The binder, a nanobody, covers a surface of helices and loops on the SUI1 homolog of flowering plants, a protein translation factor. This surface mixes aromatic and aliphatic side chains with lysines and acidic residues.

The target sequence is MPAAGSPDPFADDDALPPSSSFDPFADDAAAGADDAYVHLRVQQRNGRKTLTTVQGLSAGYNYAKVLRDLKRELCCNGTLVEDKELGNVIQLQGDHRKRVAGFLAKAGLAKTDCIKVHGF

The starting nanobody is QLQLVESGGGLVQAGGSLRLSCTASGSSFDIGWFRQGPGKEREFVASINSYNGRIYYADSVKGRFTISRDNAKNTLYLQMNSLKSEDTAVYYCAAERFVGGGNTEEHWGKGTRVTVSS

Predicted starting complex, target first:
């Protein structure tokens, strides 16, 4: 049994059933082979403005909700852009790479090992 | 403000079925069911991640319980089939949401009692 309060007690199938903490114990409970990398980058836009881009989340995710919650958590503007080659890309005004990485991991949208923070 | 209200508990014979409901007012990224049996610690039952739709079950309920969500009604369901005496517990709806600054809060309902008689 994972200790209470463990946020993700499993990386492999050495997993134990969930404990008393609410945080789901996401060992192999899902058919979780979806460990594709998520890429966090900063790009310059319109001269001196910067954007944080989030690329590589699965196409089936509720991007409207993710974007709305990220904008609220980071107090920033943002939009969703569909790219033919990159898929859905979230753009957030400002450099929020670290906070986005924390958000994605805490929200269960990507494992920390699968988040690439570029430019650091 | 997130508020969670459970319903649907009761007395049922072993082998029977019950459906629990949880009405949620507010937004969360993770919502699910926990239970606490007599003299036992609270344990995880099932959950849904609202961003990717992934569903998780405790091993003890896989194949017997089904979690689902009706987003239009902000209602979470737990269909419990093939009930056993060890499923007797108070069932709690619980959710987690971001509250700013990288922090989250856990929210819990008051619980609904399920008693499985032999």

Residues are numbered sequentially along each chain, not by an antibody scheme. Every structure and verdict here reflects how a computational model sees the interface, and none comes from an experiment. Each variant is made from the running best and compared with it.

Q: Is the T104P variant likely to gain or lose affinity for the target?

A: It is predicted to lose a great deal. Thr104, in the binder's third binding loop (CDR3), rests against target Lys106. With proline there, the model finds no reliable pose. Proline restricts the backbone and removes its amide hydrogen, so it may distort the loop.

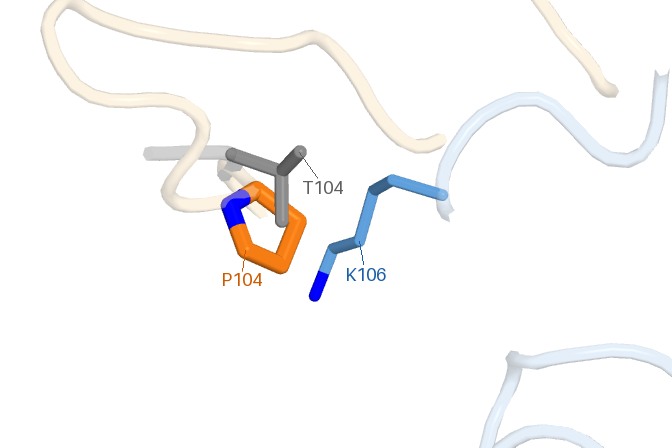
T104P is overlaid on the earlier pose, with the old side chain gray, the new one orange and target Lys106 blue. Each close-up shows one of several predicted models, with close polar atoms joined by dashes; the text counts only contacts that most of the models share.

Q: Does E106V leave binding unchanged?

A: No, predicted binding falls sharply. Binder Glu106, late in CDR3, lies near the similarly charged target Asp23. Valine removes that apparent repulsion, yet the variant cannot be placed with confidence. The contacts do not explain the loss.

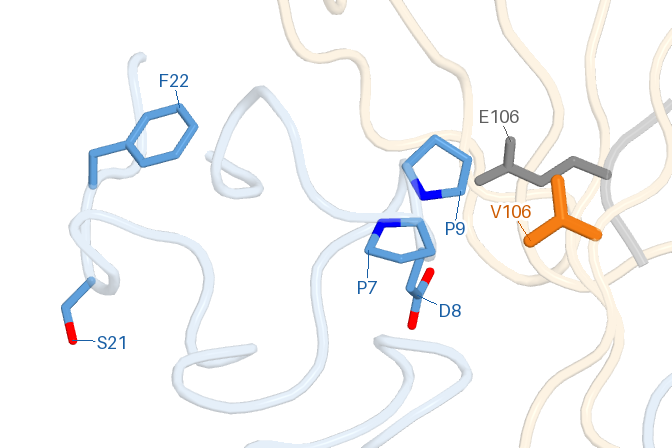
E106V is shown with target Pro7, Asp8, Pro9, Ser21 and Phe22.

Q: Is binding preserved in the G101P variant?

A: No, it is greatly reduced in the model. Binder Gly101 only grazes target Glu73, and the proline variant has no dependable pose. The glycines on either side both hydrogen-bond to Glu73 through their backbones, so a rigid ring between them may prevent the shape those bonds need.

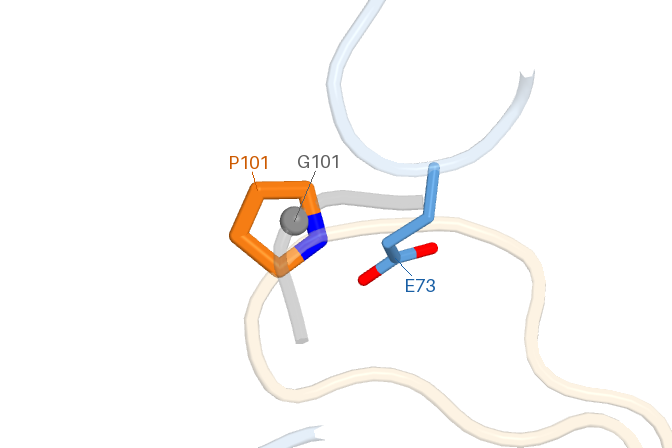
G101P is overlaid on the earlier pose beside target Glu73.

Q: What is the net effect on binding when the running best acquires D30E?

A: A predicted net gain, and the mutation is carried forward. Binder position 30, in CDR1, makes no consistent target contact as either aspartate or glutamate. The charge stays, the side chain lengthens by one carbon and the pose shifts, but no direct contact accounts for the gain.

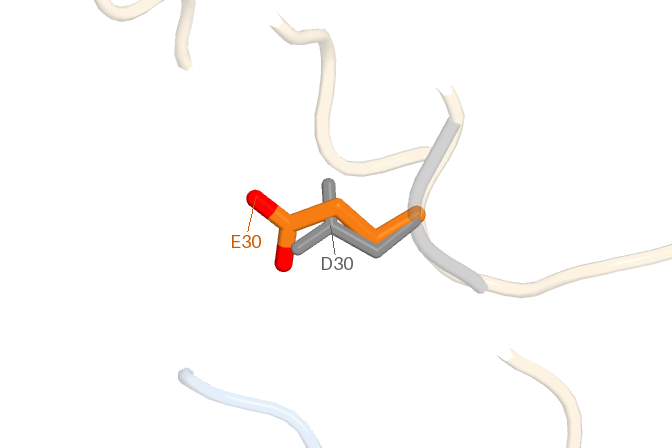
D30E is shown with no target residue near enough to draw.

Q: Is N52T a help, a hindrance or neither for binding?

A: A help, by prediction, and it joins D30E in the running best. Binder residue 52, in CDR2, lies against target Tyr61 both before and after, while the pose adjusts. Threonine's compact, branched shape and methyl group may suit that aromatic ring better than asparagine's polar amide.

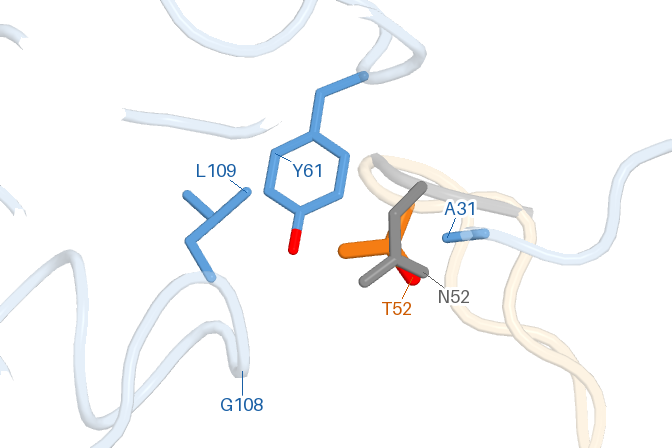
N52T is shown with target Ala31, Tyr61, Gly108 and Leu109.

Q: Should the S28A variant be expected to gain or lose affinity?

A: It is expected to lose heavily. Binder Ser28 in CDR1 makes only glancing contact with target Lys65, yet with alanine no convincing complex forms. The missing hydroxyl may help organize the loop, since so light a contact hardly explains the result.

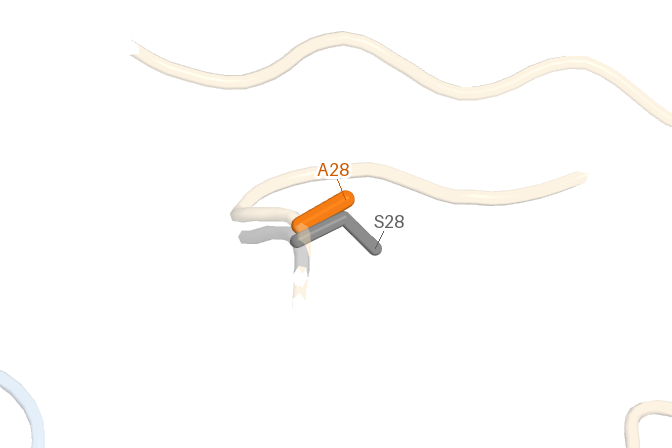
S28A is shown with no target residue within drawing range.

Q: Does binding stay the same with E96D?

A: Yes, predicted binding is about the same, and the running best keeps Glu96. This CDR3 residue has no persistent target contact, while the shorter aspartate just brushes target Ser19 in a different pose. Neither acid appears to contribute much directly.

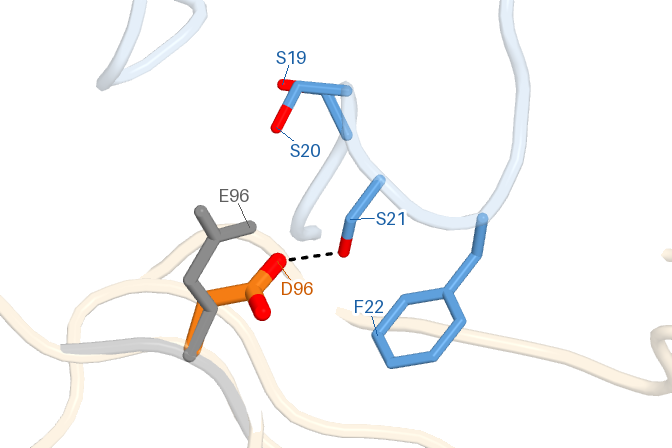
E96D is shown with target Ser19, Ser20, Ser21 and Phe22.

Q: Does the Y51R variant preserve binding?

A: No, modelled binding drops steeply. Binder Tyr51 in CDR2 nestles among target Lys65, Val66, Asp69, Phe103, Ala107 and Leu109. It also hydrogen-bonds to Asp69 and pairs backbone to backbone with target Asn62. Arginine leaves no trustworthy pose. Although it could in principle pair with Asp69, its flexible, charged side chain is probably a poor substitute for a ring in this largely nonpolar pocket.

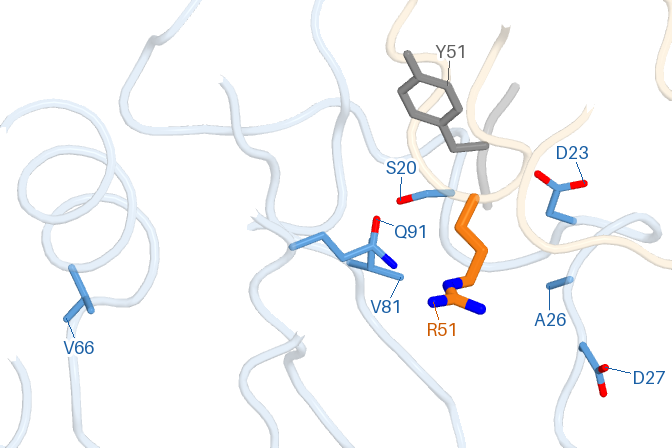
Y51R is shown with target residues including Asp23, Asp27, Val66 and Gln91.

Q: What net change in binding follows from S27Y?

A: A large computed loss. Binder Ser27 in CDR1 hydrogen-bonds to target Lys65, whereas the tyrosine variant cannot be docked with any certainty. Tyrosine also has a hydroxyl, but holds it much farther out on a bulky ring, probably out of position for that bond.

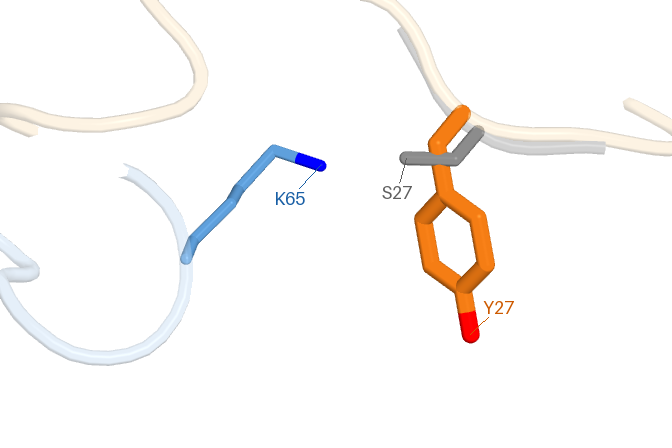
S27Y is overlaid on the earlier pose beside target Lys65.

Q: What is the verdict on N49I: help, hindrance or neither?

A: A major hindrance to predicted binding. Binder Asn49 in CDR2 hydrogen-bonds to the backbone of target Ala107, and with isoleucine the pose becomes uncertain. The two side chains are similar in size, but isoleucine's cannot hydrogen-bond, which suggests that polarity matters here.

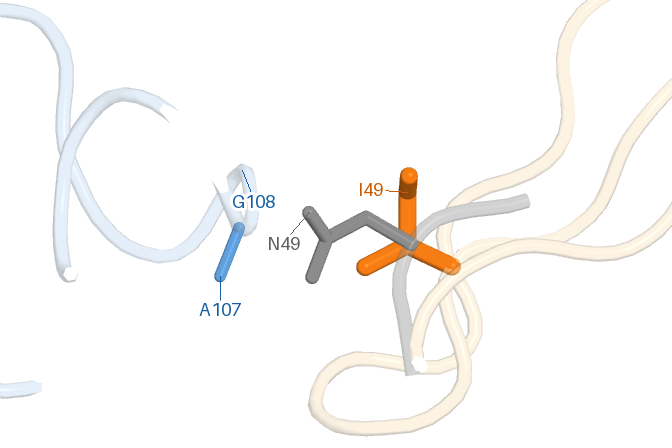
N49I is shown with target Ala107 and Gly108.

Q: Is affinity likely to rise or fall in the F98R variant?

A: It is predicted to fall a long way. Binder Phe98 in CDR3 presses against target Glu73, Phe103, Lys106 and Ala107, and the arginine variant finds no settled position. Any attraction to Glu73 is presumably outweighed by losing the aromatic packing and bringing a positive charge near Lys106.

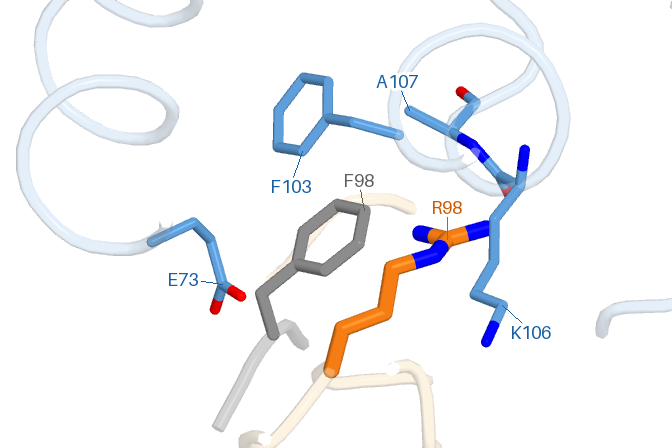
F98R is overlaid on the earlier pose with target Glu73, Phe103, Lys106 and Ala107.

Q: Is binding unchanged by V99Y?

A: No, computed binding goes far down. Binder Val99 in CDR3 only skims target Glu73. In a shifted pose, the new tyrosine contacts target Lys65, Val66, Asp69 and Leu109, with hydrogen bonds to Asp69 and the Asn62 backbone. These are partners of binder Tyr51 in the running best, so the new ring seems to compete for an occupied pocket instead of adding to the interface.

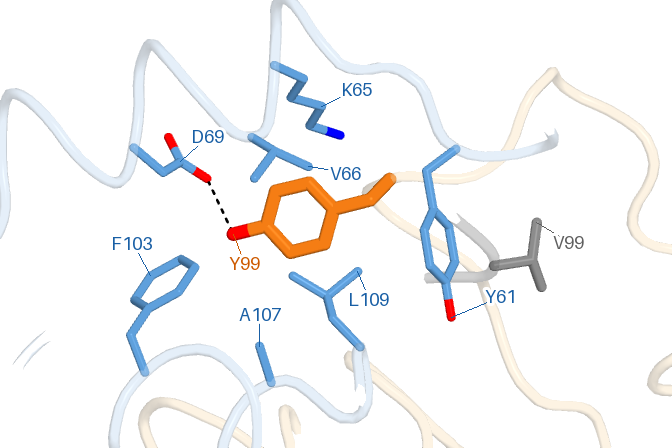
V99Y is shown with target residues including Lys65, Val66, Asp69 and Leu109.

Q: Is binding retained in the S50E variant?

A: Retained and improved, the model predicts, so S50E joins D30E/N52T in the running best. Binder residue 50 in CDR2 lies against target Lys65 as either serine or glutamate, though the pose is now different. A negative charge plausibly suits the neighboring lysine, but no salt bridge is seen.

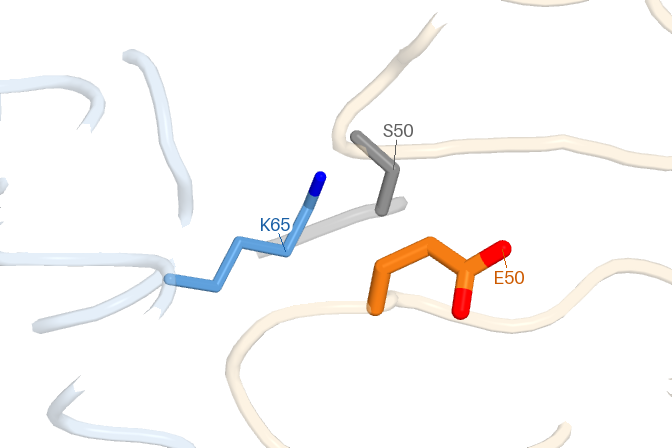
S50E is shown with target Lys65.

Q: What is the net effect of F29L on binding?

A: A net loss in predicted binding. Binder Phe29 in CDR1 sits against target Ala107, while leucine makes only faint contact with Ala107 and Lys106. Leucine remains hydrophobic but apparently lacks the ring's reach and broad face.

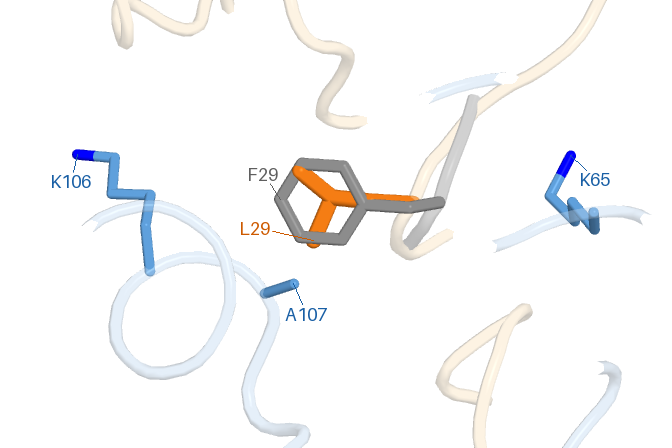
F29L is shown with target Lys65, Lys106 and Ala107.

Q: Does Y51M help binding, hinder it or do neither?

A: It is predicted to hinder it severely. Binder Tyr51 still occupies the pocket around target Val66, Phe103 and Leu109 and hydrogen-bonds to Asp69, while methionine gives no credible pose. Taken with the arginine result, this suggests that a flexible chain, whether charged or nonpolar, cannot replace the ring and its hydroxyl.

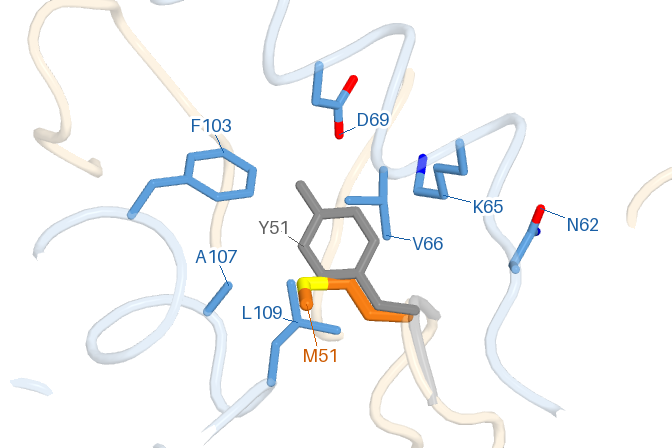
Y51M is overlaid on the earlier pose with target residues including Asn62, Val66, Asp69 and Phe103.

Q: Is the G102K variant likely to gain affinity or lose it?

A: It is expected to lose affinity. Binder Gly102 in CDR3 hydrogen-bonds through its backbone to target Glu73. Lysine instead leans on the target's own Gly102, and a salt bridge appears between binder Glu96 and target Lys106. The new contacts seem not to make up for the lost bond or glycine's flexibility.

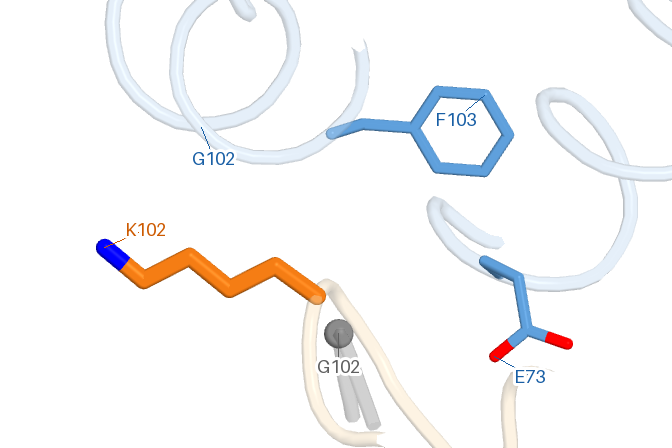
G102K is shown with target Glu73, Gly102 and Phe103.

Q: Does T52L leave binding as it is?

A: No, modelled binding is much weaker. Leucine keeps binder Thr52's contact with target Tyr61 and also reaches target Gly32, but the pose moves and binder Tyr56 loses its own contact with Gly32. Since threonine outperforms both asparagine and leucine, the site may favor a shorter side chain.

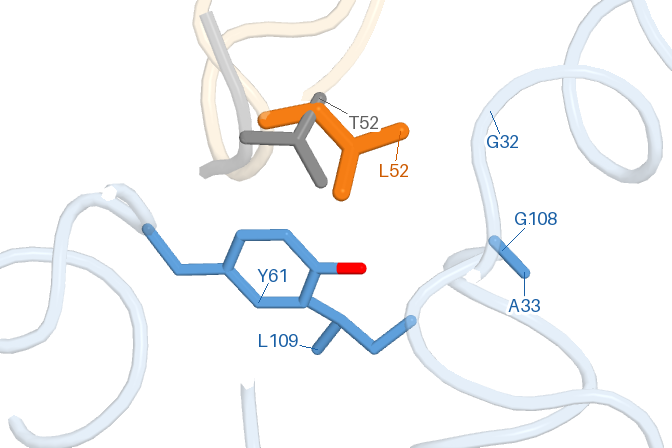
T52L is shown with target Gly32, Ala33, Tyr61, Gly108 and Leu109.

Q: Is binding to the target preserved with F98W?

A: Yes, predicted binding is essentially preserved, and the running best keeps Phe98. Tryptophan retains the contacts with target Glu73, Phe103, Lys106 and Ala107 and adds Asp69. However, the pose shifts, binder Phe34 loses target Pro24 and Phe25, and binder Tyr51 loses target Phe103. The site appears to accept a larger aromatic ring, with gains and losses roughly cancelling.

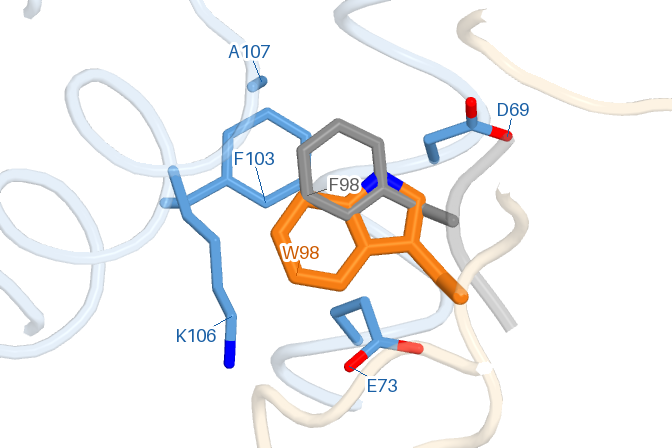
F98W is shown with target Asp69, Glu73, Phe103, Lys106 and Ala107.

The best design overall is D30E/S50E/N52T, which has a confidently modelled interface and is predicted to bind far better than the starting nanobody. Its sequence is QLQLVESGGGLVQAGGSLRLSCTASGSSFEIGWFRQGPGKEREFVASINEYTGRIYYADSVKGRFTISRDNAKNTLYLQMNSLKSEDTAVYYCAAERFVGGGNTEEHWGKGTRVTVSS

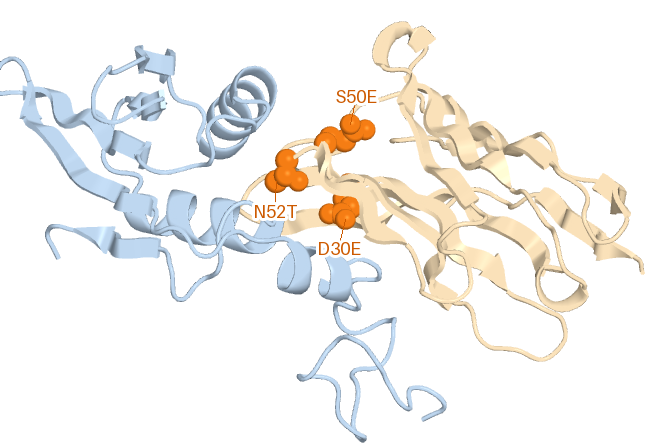
The whole final complex is shown with the target pale blue, the binder pale orange and the D30E/S50E/N52T side chains as orange spheres.

The predictions favor a binder built around two aromatic anchors. Tyr51 fills the pocket lined by target Val66, Phe103, Ala107 and Leu109 and hydrogen-bonds to Asp69, while phenylalanine or tryptophan at binder position 98 covers the adjoining patch. Around them, the favored binder has Phe29 and a polar Asn49 against target Ala107, a compact Thr52 against target Tyr61, and Ser27, Ser28 and an acidic Glu50 around target Lys65. Its glycine-rich CDR3 offers backbone hydrogen bonds to target Glu73.

Glutamate is preferred to aspartate at binder position 30. In the final complex it meets target Phe25, and binder framework residues including Phe34, Phe44, Tyr56 and Trp108 help cover the target stretch from Pro24 to Gly32, though no variant tests those framework positions.

The predictions argue against proline at binder positions 101 and 104, arginine in place of either anchor, methionine at 51, extra bulk at 27, 52 or 102, and a competing tyrosine at 99. They also disfavor nonpolar replacements for Ser28, Asn49 and Glu106, even though the last sits near a like charge on the target.